Designing a minibinder for the sheet face of CyaY

The site on the iron-sulfur cluster assembly protein CyaY from Vibrio vulnificus poses a problem of mixed chemistry. It consists mostly of beta strands, where hydrophobic side chains lie among threonines, amides and charged groups. A binder must cover the greasy parts while giving polar groups either a partner or access to water.

Target sequence: MNNTEFHQLVDNELQLIEEAIDESGADIDYETTGNVMTLEFDDRSQIIINRQEPMQEIWLASKSGGFHFQYKAGQWICSKTGVEFAHMVKQECEKHAGESIDWA

Starting binder, 78 residues: SESEADERVDRIVDYLKKNDGKEFTPKEINEKIKEFFEAGRKASTAELEKAVKRLEGSDNPFLIFIKEEAKSGIEKQQ

The predicted pose of the binder on its target:
């Protein structure tokens, strides 16, 4: 996978996250600056998502810890847990928000 | 040089610890991640181990992210 393909795949994945947040009605503020996307919650806590081009990974940090995702067979999969990226983002958003979030 | 990289790692960790409990802007986060990645590639294993210990105990995701960067740097040097 070349760098252009990497960024395109990550862009597509993050757009799906943004759309899911928007459709859910959850009070989560997202912002992207450079390679970093932040999700901010009512209590001002954050989830940090960073695209790591040299490793071709997505990195996520939340109050639960740090997680690294590799693109495998059409999915971004956490190397430590095997959890798919969008599913883990949902789980971590629920932890930071302190409530269940209705995501597709 | 390694000593310059160790000093940069130390300064970044100092900054994070002094500001833990404050909001970090996306711009600050992006800049510090880049700086730490660049310095951490050249820093000594001892300095990275020190950084990990200094960043323990925080539930701030930014400090957690940088701690993960330091751990990754140590692993790659082995």
């Amino acid at each position: 996978m070349n760098n252009t393909e990497f960024h395109q795949l990550v862009d597509n994945e993050l757009q799906l996250i943004e759309e899911a947040i928007d459709e859910s009605g959850a009070d989560i503020d997202y912002e992207t600056t450079g390679n970093v996307m932040t999700l901010e919650f009512d209590d001002r806590s954050q989830i940090i998502i960073n695209r790591q081009e040299p490793m071709q990974e997505i990195w996520l940090a939340s109050k639960s810890g740090g997680f690294h995702f590799q693109y495998k067979a059409g999915q971004w999969i956490c190397s430590k847990t095997g959890v798919e990226f969008a599913h883990m983002v949902k789980q971590e958003c629920e932890k930071h928000a302190g409530e269940s979030i209705d995501w597709a | 040089s390694e000593s310059e990289a160790d000093e940069r790692v130390d300064r970044i960790v100092d900054y994070l610890k002094k500001n833990d409990g404050k909001e970090f802007t996306p711009k600050e986060i992006n800049e510090k991640i880049k700086e730490f990645f660049e310095a951490g590639r050249k820093a000594s294993t001892a300095e990275l181990e020190k950084a990990v210990k200094r960043l323990e105990g925080s539930d701030n995701p930014f400090l957690i992210f940088i701690k993960e960067e330091a751990k990754s740097g140590i692993e790659k040097q082995q």

All structures and binding outcomes here come from computation, and none has been measured. Every edit is to the binder, and each mutant is made from, and compared with, the best design so far.

1. What happens on changing Glu68 to Ser in helix 4, where the glutamate rests against the target's Trp59 and Gly66? Result: Computed binding goes down sharply, and the starting design stays. The mutant cannot be placed on the target with confidence, so its contacts are unknown. Serine may simply be too short to cover the tryptophan ring as the glutamate's methylene groups do.

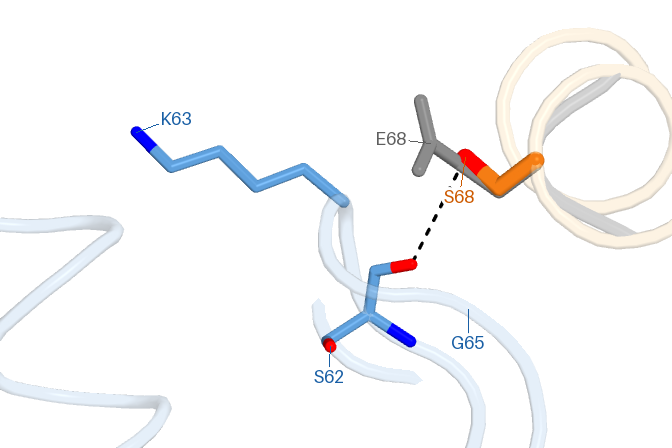
Glu68 to Ser, with the binders superimposed, showing the old side chain in gray, the new in orange and target Ser62, Lys63 and Gly65 in blue. Here and below, any dashes link polar atoms that lie close in one sampled model; the text follows the consensus of the predictions, so the two can differ.

2. In helix 2, Asn30 lies against target Thr33 and Val36, while the binder's Glu31 has no lasting contact. What follows from Asn30 to Gln with Glu31 to Leu? Result: Computed binding holds steady, and neither edit is kept. Gln30 meets the same partners and Leu31 finds none, which suggests that the longer amide adds little and that position 31 lies outside the interface.

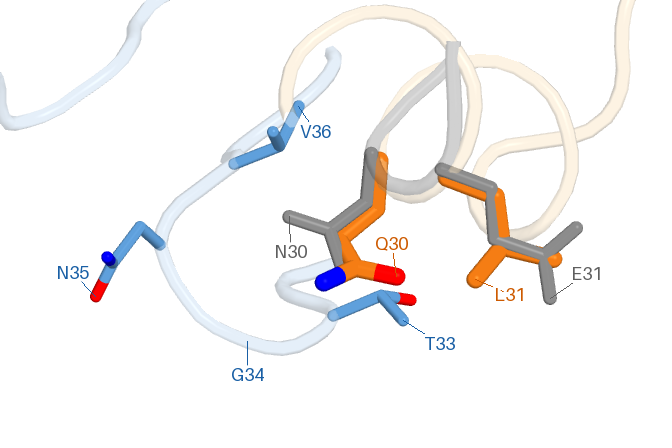
Asn30 to Gln and Glu31 to Leu, with target Thr33, Gly34, Asn35 and Val36.

3. Phe37 in helix 2 contacts target Pro54, and Ile64 in helix 4 contacts target Lys63 and Gly65. How do Phe37 to Tyr and Ile64 to Gln fare? Result: Computed binding goes down, so the pair is dropped. Both new side chains only graze the target, and the binder's Glu68 leaves target Gly66. Added polarity may loosen the packing, though either edit could be responsible.

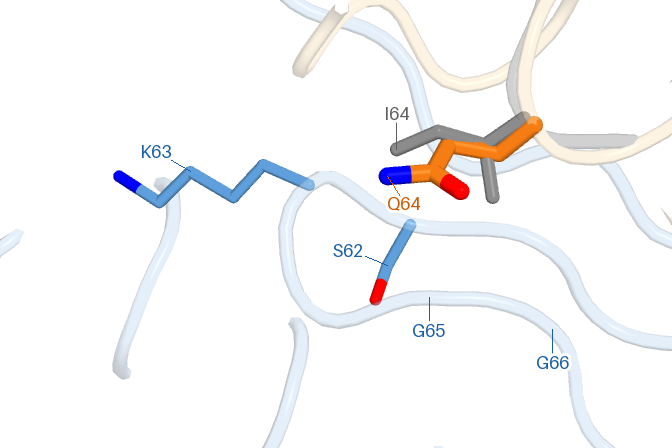
Ile64 to Gln, with target Ser62, Lys63, Gly65 and Gly66.

4. In helix 4, Phe65 sits among target Ile48, Asn50, Trp59 and Ala61, while Glu69 touches that tryptophan and hydrogen-bonds to target Gln52. What comes of Phe65 to Met with Glu69 to Met? Result: Computed binding goes up, making this the best design so far. Met65 keeps the ring's partners, and Met69 stays on the tryptophan without the hydrogen bond. Flexible, nonpolar methionines may mould better to this largely hydrophobic patch, but the credit belongs to the pair.

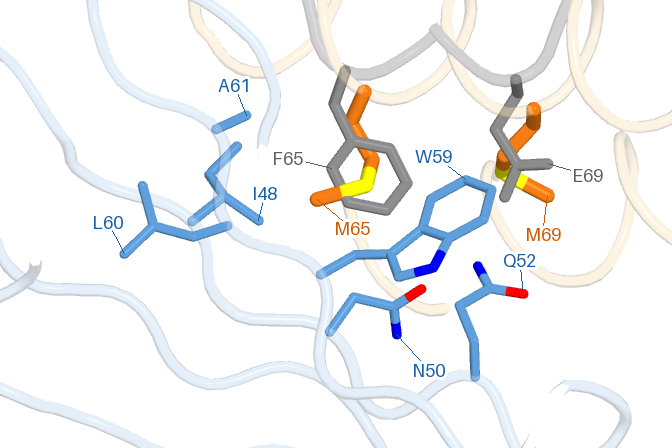
Phe65 to Met and Glu69 to Met, with target Ile48, Asn50, Gln52, Trp59 and Ala61.

5. Does Lys27 to Leu matter, at a helix 2 position that only brushes target Thr33? Result: Computed binding is essentially unchanged, and the lysine stays. Leucine makes the same glancing contact, so the position is probably too peripheral for its charge or greasiness to count for much.

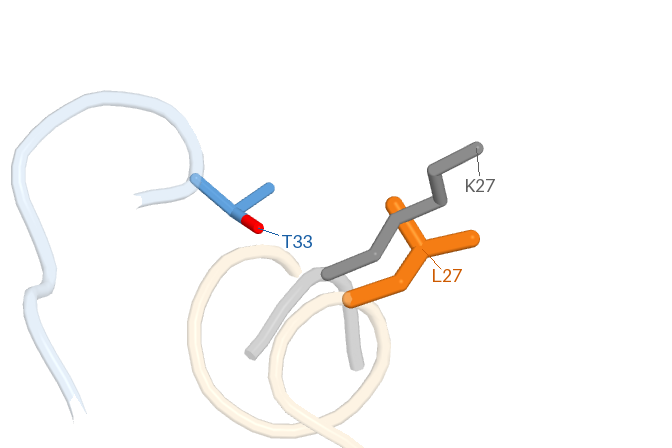
Lys27 to Leu, beside target Thr33.

6. Pro26 in helix 2 rests on target Glu31 and Thr38, and Met65 on target Ile48, Asn50, Trp59 and Ala61. What do Pro26 to Asn and Met65 to Trp do? Result: Computed binding goes down steeply, and both edits are discarded. Asn26 hydrogen-bonds to the target's backbone and to its Thr33 and Thr38, while Trp65 extends to target Gln52. However, the binder's Glu68 loses a hydrogen bond to target His68, and its Ile64 loses touch with target Ala61. The bulky tryptophan may displace helix 4, although neither edit is tested alone.

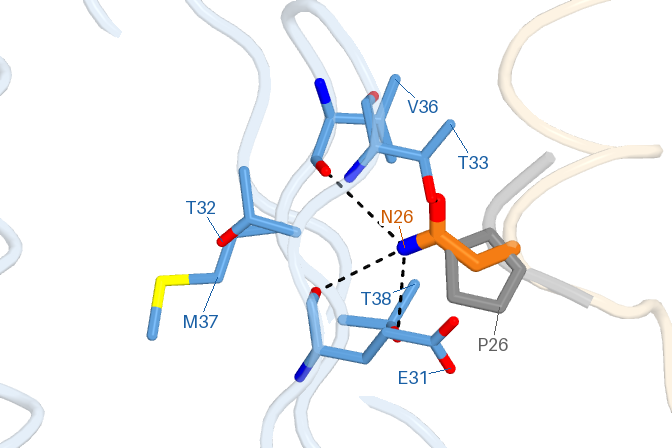
Pro26 to Asn, with target Glu31, Thr33, Val36 and Thr38.

7. Ile64 now lies against target Ala61 and Gly65. What is the effect of Ile64 to Ser? Result: Computed binding goes down a long way, so isoleucine is retained. Serine reaches only the glycine. Further along the helix, Glu68 and Ser72 come off target Trp59, and the hydrogen bond to target His68 disappears. The isoleucine's nonpolar bulk probably helps seat this whole stretch of helix.

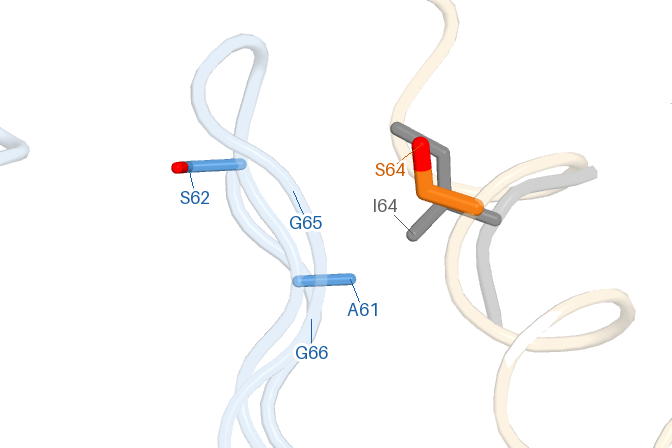
Ile64 to Ser, with target Ala61, Ser62, Gly65 and Gly66.

8. How does the design respond to Pro61 to Leu, where helix 4 meets target Ile48, Ala61 and Ser62? Result: Computed binding goes down markedly, and proline stays. Leucine adds contacts with target Gln46 and Ile47, but the binder's loop loses both the salt bridge from Glu23 to target Arg44 and the backbone hydrogen bond from Phe24 to target Gln46. The larger side chain seems to wedge that loop away.

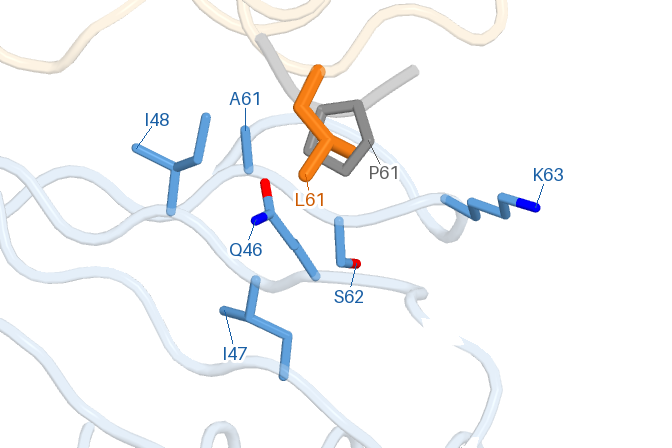
Pro61 to Leu, with target Gln46, Ile47, Ile48, Ala61 and Ser62.

9. What about Pro26 to Lys, replacing the ring that sits on target Glu31 and Thr38? Result: Computed binding stays about level, and the edit is not kept. Lysine preserves those contacts and forms salt bridges with target Asp29 and Glu40, while the binder's Phe24 loses its backbone hydrogen bond. Exposed ion pairs compete with water, and any gain from them may be cancelled by losses elsewhere.

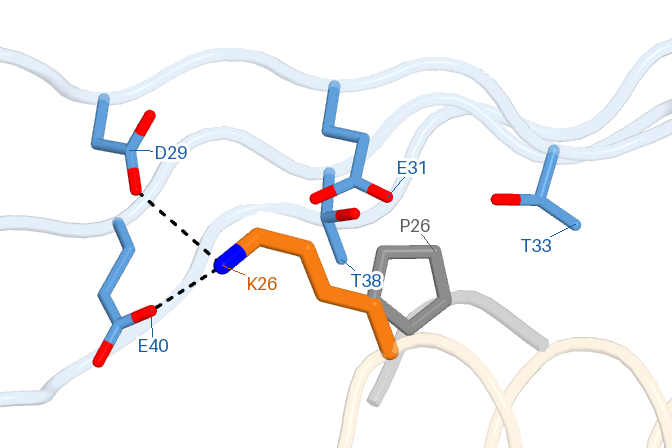
Pro26 to Lys, with target Asp29, Glu31, Thr38 and Glu40.

10. Ile29 in helix 2 covers target Val36 and Ile48. What does Ile29 to Gly do? Result: Computed binding goes down, and the mutant is set aside. Glycine scarcely reaches the valine, and the binder's Met65 also loses contact with target Ile48. Removing the side chain likely leaves a gap over these hydrophobic residues, and glycine may also make the helix less stable.

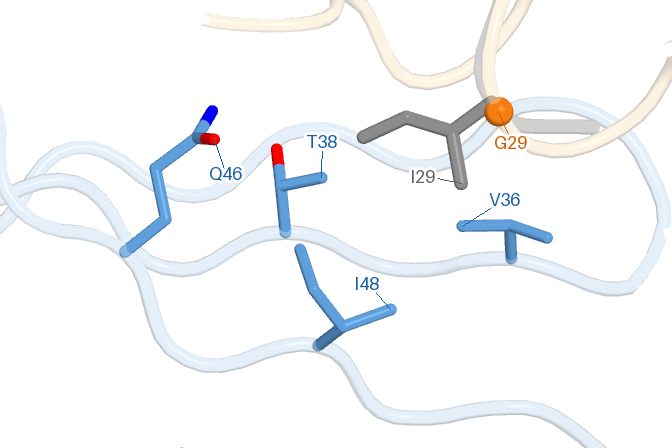
Ile29 to Gly, with target Val36, Thr38, Gln46 and Ile48.

11. Pro26 touches target Glu31 and Thr38, while Asn30 touches target Thr33 and Val36 and hydrogen-bonds to the backbone of target Asn35. How do Pro26 to Tyr and Asn30 to Leu compare? Result: With this pair computed binding goes down, and neither is carried forward. Tyr26 keeps only the glutamate contact, and Leu30 retains the packing but cannot form the hydrogen bond. Either loss could explain the decline.

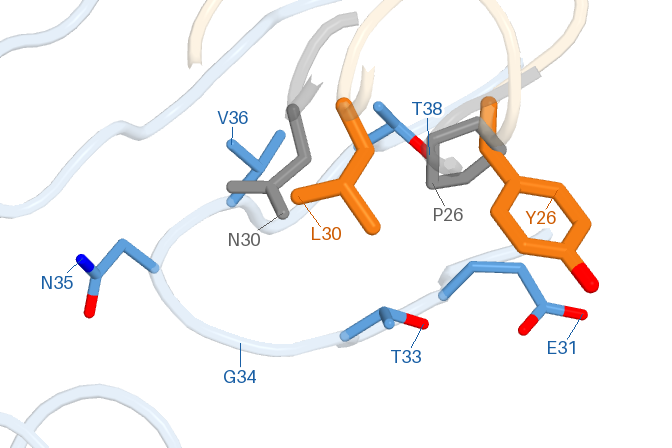
Pro26 to Tyr and Asn30 to Leu, with target Glu31, Thr33, Asn35, Val36 and Thr38.

12. Asp59, in a binder loop, skims target Lys63, and Ile64 rests on target Ala61 and Gly65. What happens with Asp59 to Tyr and Ile64 to His? Result: Computed binding goes down, leaving the best design so far as it is. Tyr59 remains at the fringe. His64 hydrogen-bonds to the backbone of target Ser62 and Gly65 but gives up the alanine contact. Polar bonds may be a poor exchange for nonpolar packing here, though the tyrosine could also contribute.

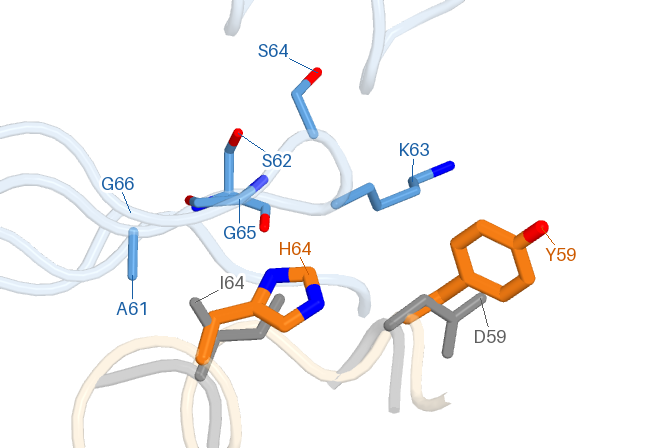
Asp59 to Tyr and Ile64 to His, with target Ala61, Ser62, Lys63 and Gly65.

13. How does Pro26 to Thr affect the spot where proline meets target Glu31 and Thr38? Result: Computed binding goes up, and this mutant becomes the best design so far. Threonine hydrogen-bonds to both residues and also fits against target Thr32, Thr33 and Val36. Its compact branch probably suits these polar strands by offering a hydroxyl for bonding and a methyl for packing, both close to the helix.

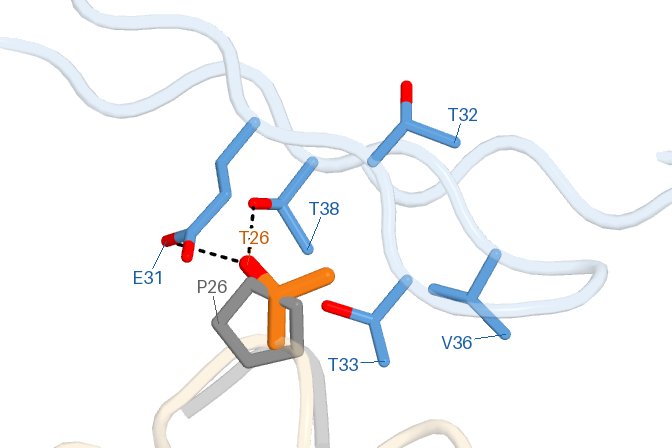
Pro26 to Thr, with target Glu31, Thr32, Thr33, Val36 and Thr38.

14. The loop residue Glu23 forms a salt bridge with target Arg44, and Lys27 now leans on target Thr33. What follows from Glu23 to Pro with Lys27 to Glu? Result: Computed binding goes down slightly, and the pair is dropped. Pro23 touches the arginine without pairing charges, and Glu27 hardly reaches the threonine. The small cost could reflect either change in contact or the constraint that proline puts on the loop.

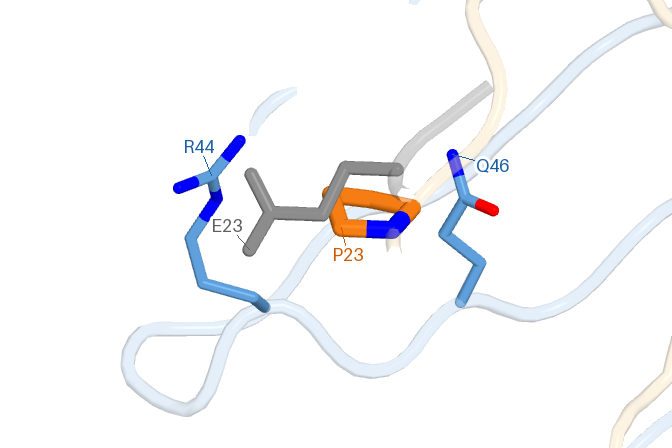
Glu23 to Pro, with target Arg44 and Gln46.

15. Ile29 lies over target Val36 and Ile48, and Asn30 engages target Thr33, Val36 and the Asn35 backbone. What do Ile29 to Phe and Asn30 to Gln bring? Result: Computed binding goes down heavily, and neither edit is kept. Gln30 preserves the asparagine's contacts, but Phe29 leaves the valine for target Thr38 and Gln46 while still touching target Ile48. The binder's Phe24 loses its backbone hydrogen bond, and its Phe62 comes off that isoleucine. Crowding by the ring is the likelier cause, since Gln30 is tolerated in mutant 2.

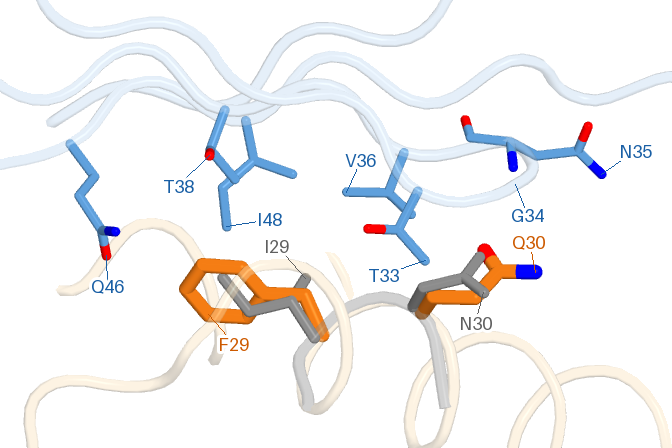
Ile29 to Phe and Asn30 to Gln, with target Thr33, Val36, Thr38, Gln46 and Ile48.

16. Lys27 contacts target Thr33, and Ser72 in helix 4 contacts target Trp59. How do Lys27 to Glu and Ser72 to Glu fare? Result: There is no clear change in computed binding, so the earlier residues stay. Both contacts persist, and Glu72 also reaches target Met55. These positions probably have enough access to water to accommodate a negative charge.

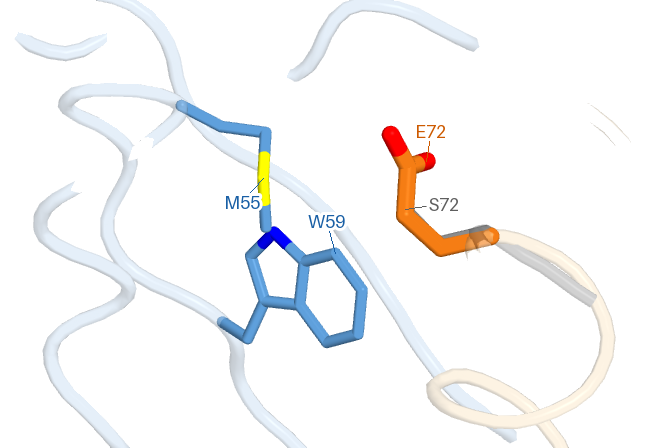
Ser72 to Glu, with target Met55 and Trp59.

17. What is the effect of Phe24 to His, at a loop position whose backbone hydrogen-bonds to target Gln46? Result: Computed binding remains much the same, and phenylalanine is retained. Histidine makes the same bond, presumably because a main-chain interaction depends little on which ring is attached.

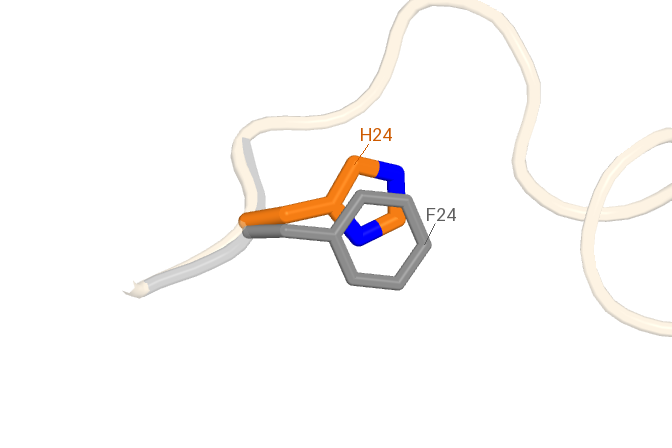
Phe24 to His, with no target residue near enough to draw.

18. Thr26 hydrogen-bonds to target Glu31 and Thr38 and touches target Thr32, Thr33 and Val36. What does Thr26 to Tyr do? Result: Computed binding goes down sharply, so threonine stays. Tyrosine bonds to target Asp29 and Glu40 instead, and its packing shrinks to target Glu31 and Thr38. The binder's Asn30 also loses its hold on target Asn35 and Val36. Unlike a flexible lysine, the rigid ring may prop helix 2 away from the strands, which would also fit mutant 11.

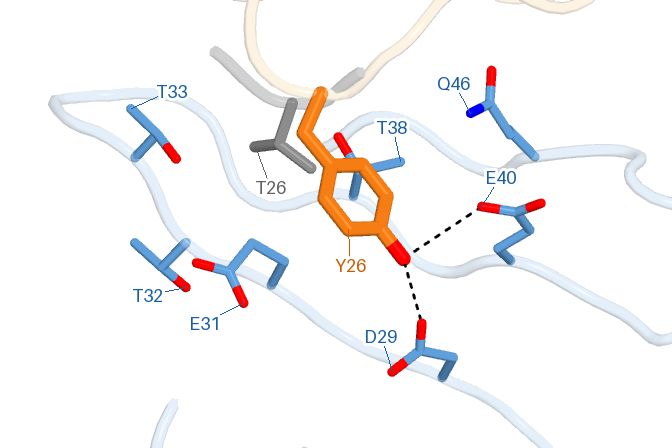
Thr26 to Tyr, with target Asp29, Glu31, Thr33, Thr38 and Glu40.

19. Glu23 pairs with target Arg44, and Phe62 in helix 4 rests on target Ile48. What comes of Glu23 to Val with Phe62 to Leu? Result: Computed binding goes up slightly, and both edits are kept. Val23 lies against target Arg44 and Gln46, while Leu62 only grazes the isoleucine. The binder's Asp59 and Pro61 gain contacts with target Lys63 and Gln46, respectively, though its Asn30 loses the bond to the target's backbone. A small resettling may make up for the lost salt bridge, but the two edits cannot be separated.

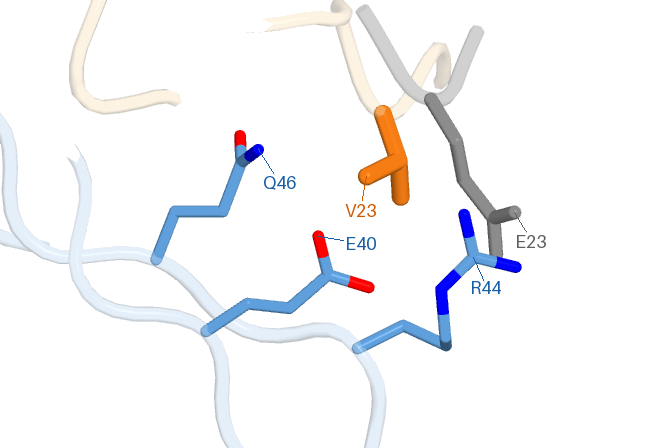
Glu23 to Val, with target Glu40, Arg44 and Gln46.

The best design overall is mutant 19, which carries Glu23 to Val, Pro26 to Thr, Phe62 to Leu, Phe65 to Met and Glu69 to Met. Its computed binding is far above that of the starting design, and its interface is predicted with confidence.

Final sequence: SESEADERVDRIVDYLKKNDGKVFTTKEINEKIKEFFEAGRKASTAELEKAVKRLEGSDNPLLIMIKEMAKSGIEKQQ

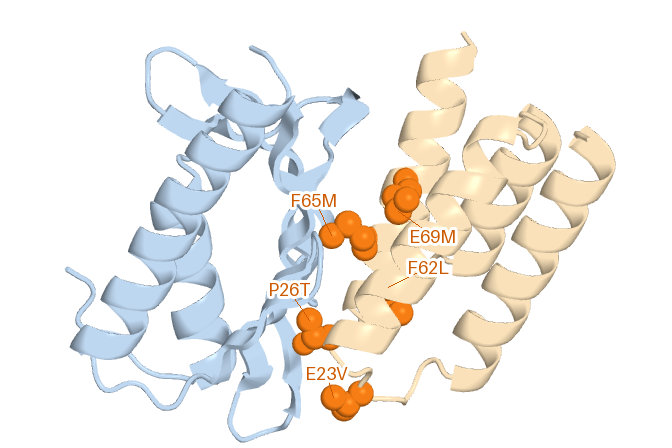
The final complex, with the target in pale blue, the binder in pale orange and side chains that differ from the start as orange spheres.

The predictions favor a binder that lays helix 4 closely over the target's Ile48, Trp59 and Ala61. That means a compact proline at binder position 61, a nonpolar isoleucine at 64 and a glutamate at 68, long enough to cover the tryptophan and bond to target His68. Methionines at 65 and 69 are favored as a pair. On helix 2, the predictions favor threonine at 26, bonding to target Glu31 and Thr38, and a medium-sized aliphatic side chain at 29, covering target Val36 and Ile48. Binder positions 24, 27, 31 and 72 appear more tolerant, and the salt bridge from 23 is dispensable when Val23 comes with Leu62.

The edits to avoid are those that cut back the side chains at 29, 64 or 68, or that put leucine at 61 or tyrosine at 26. Phenylalanine at 29, tryptophan at 65 and larger polar residues at 64 are also suspect, though the evidence comes from paired edits. Across this sheet, extra hydrogen bonds and salt bridges do not by themselves raise computed binding, and the predictions favor side chains that fit while leaving the rest of the interface seated.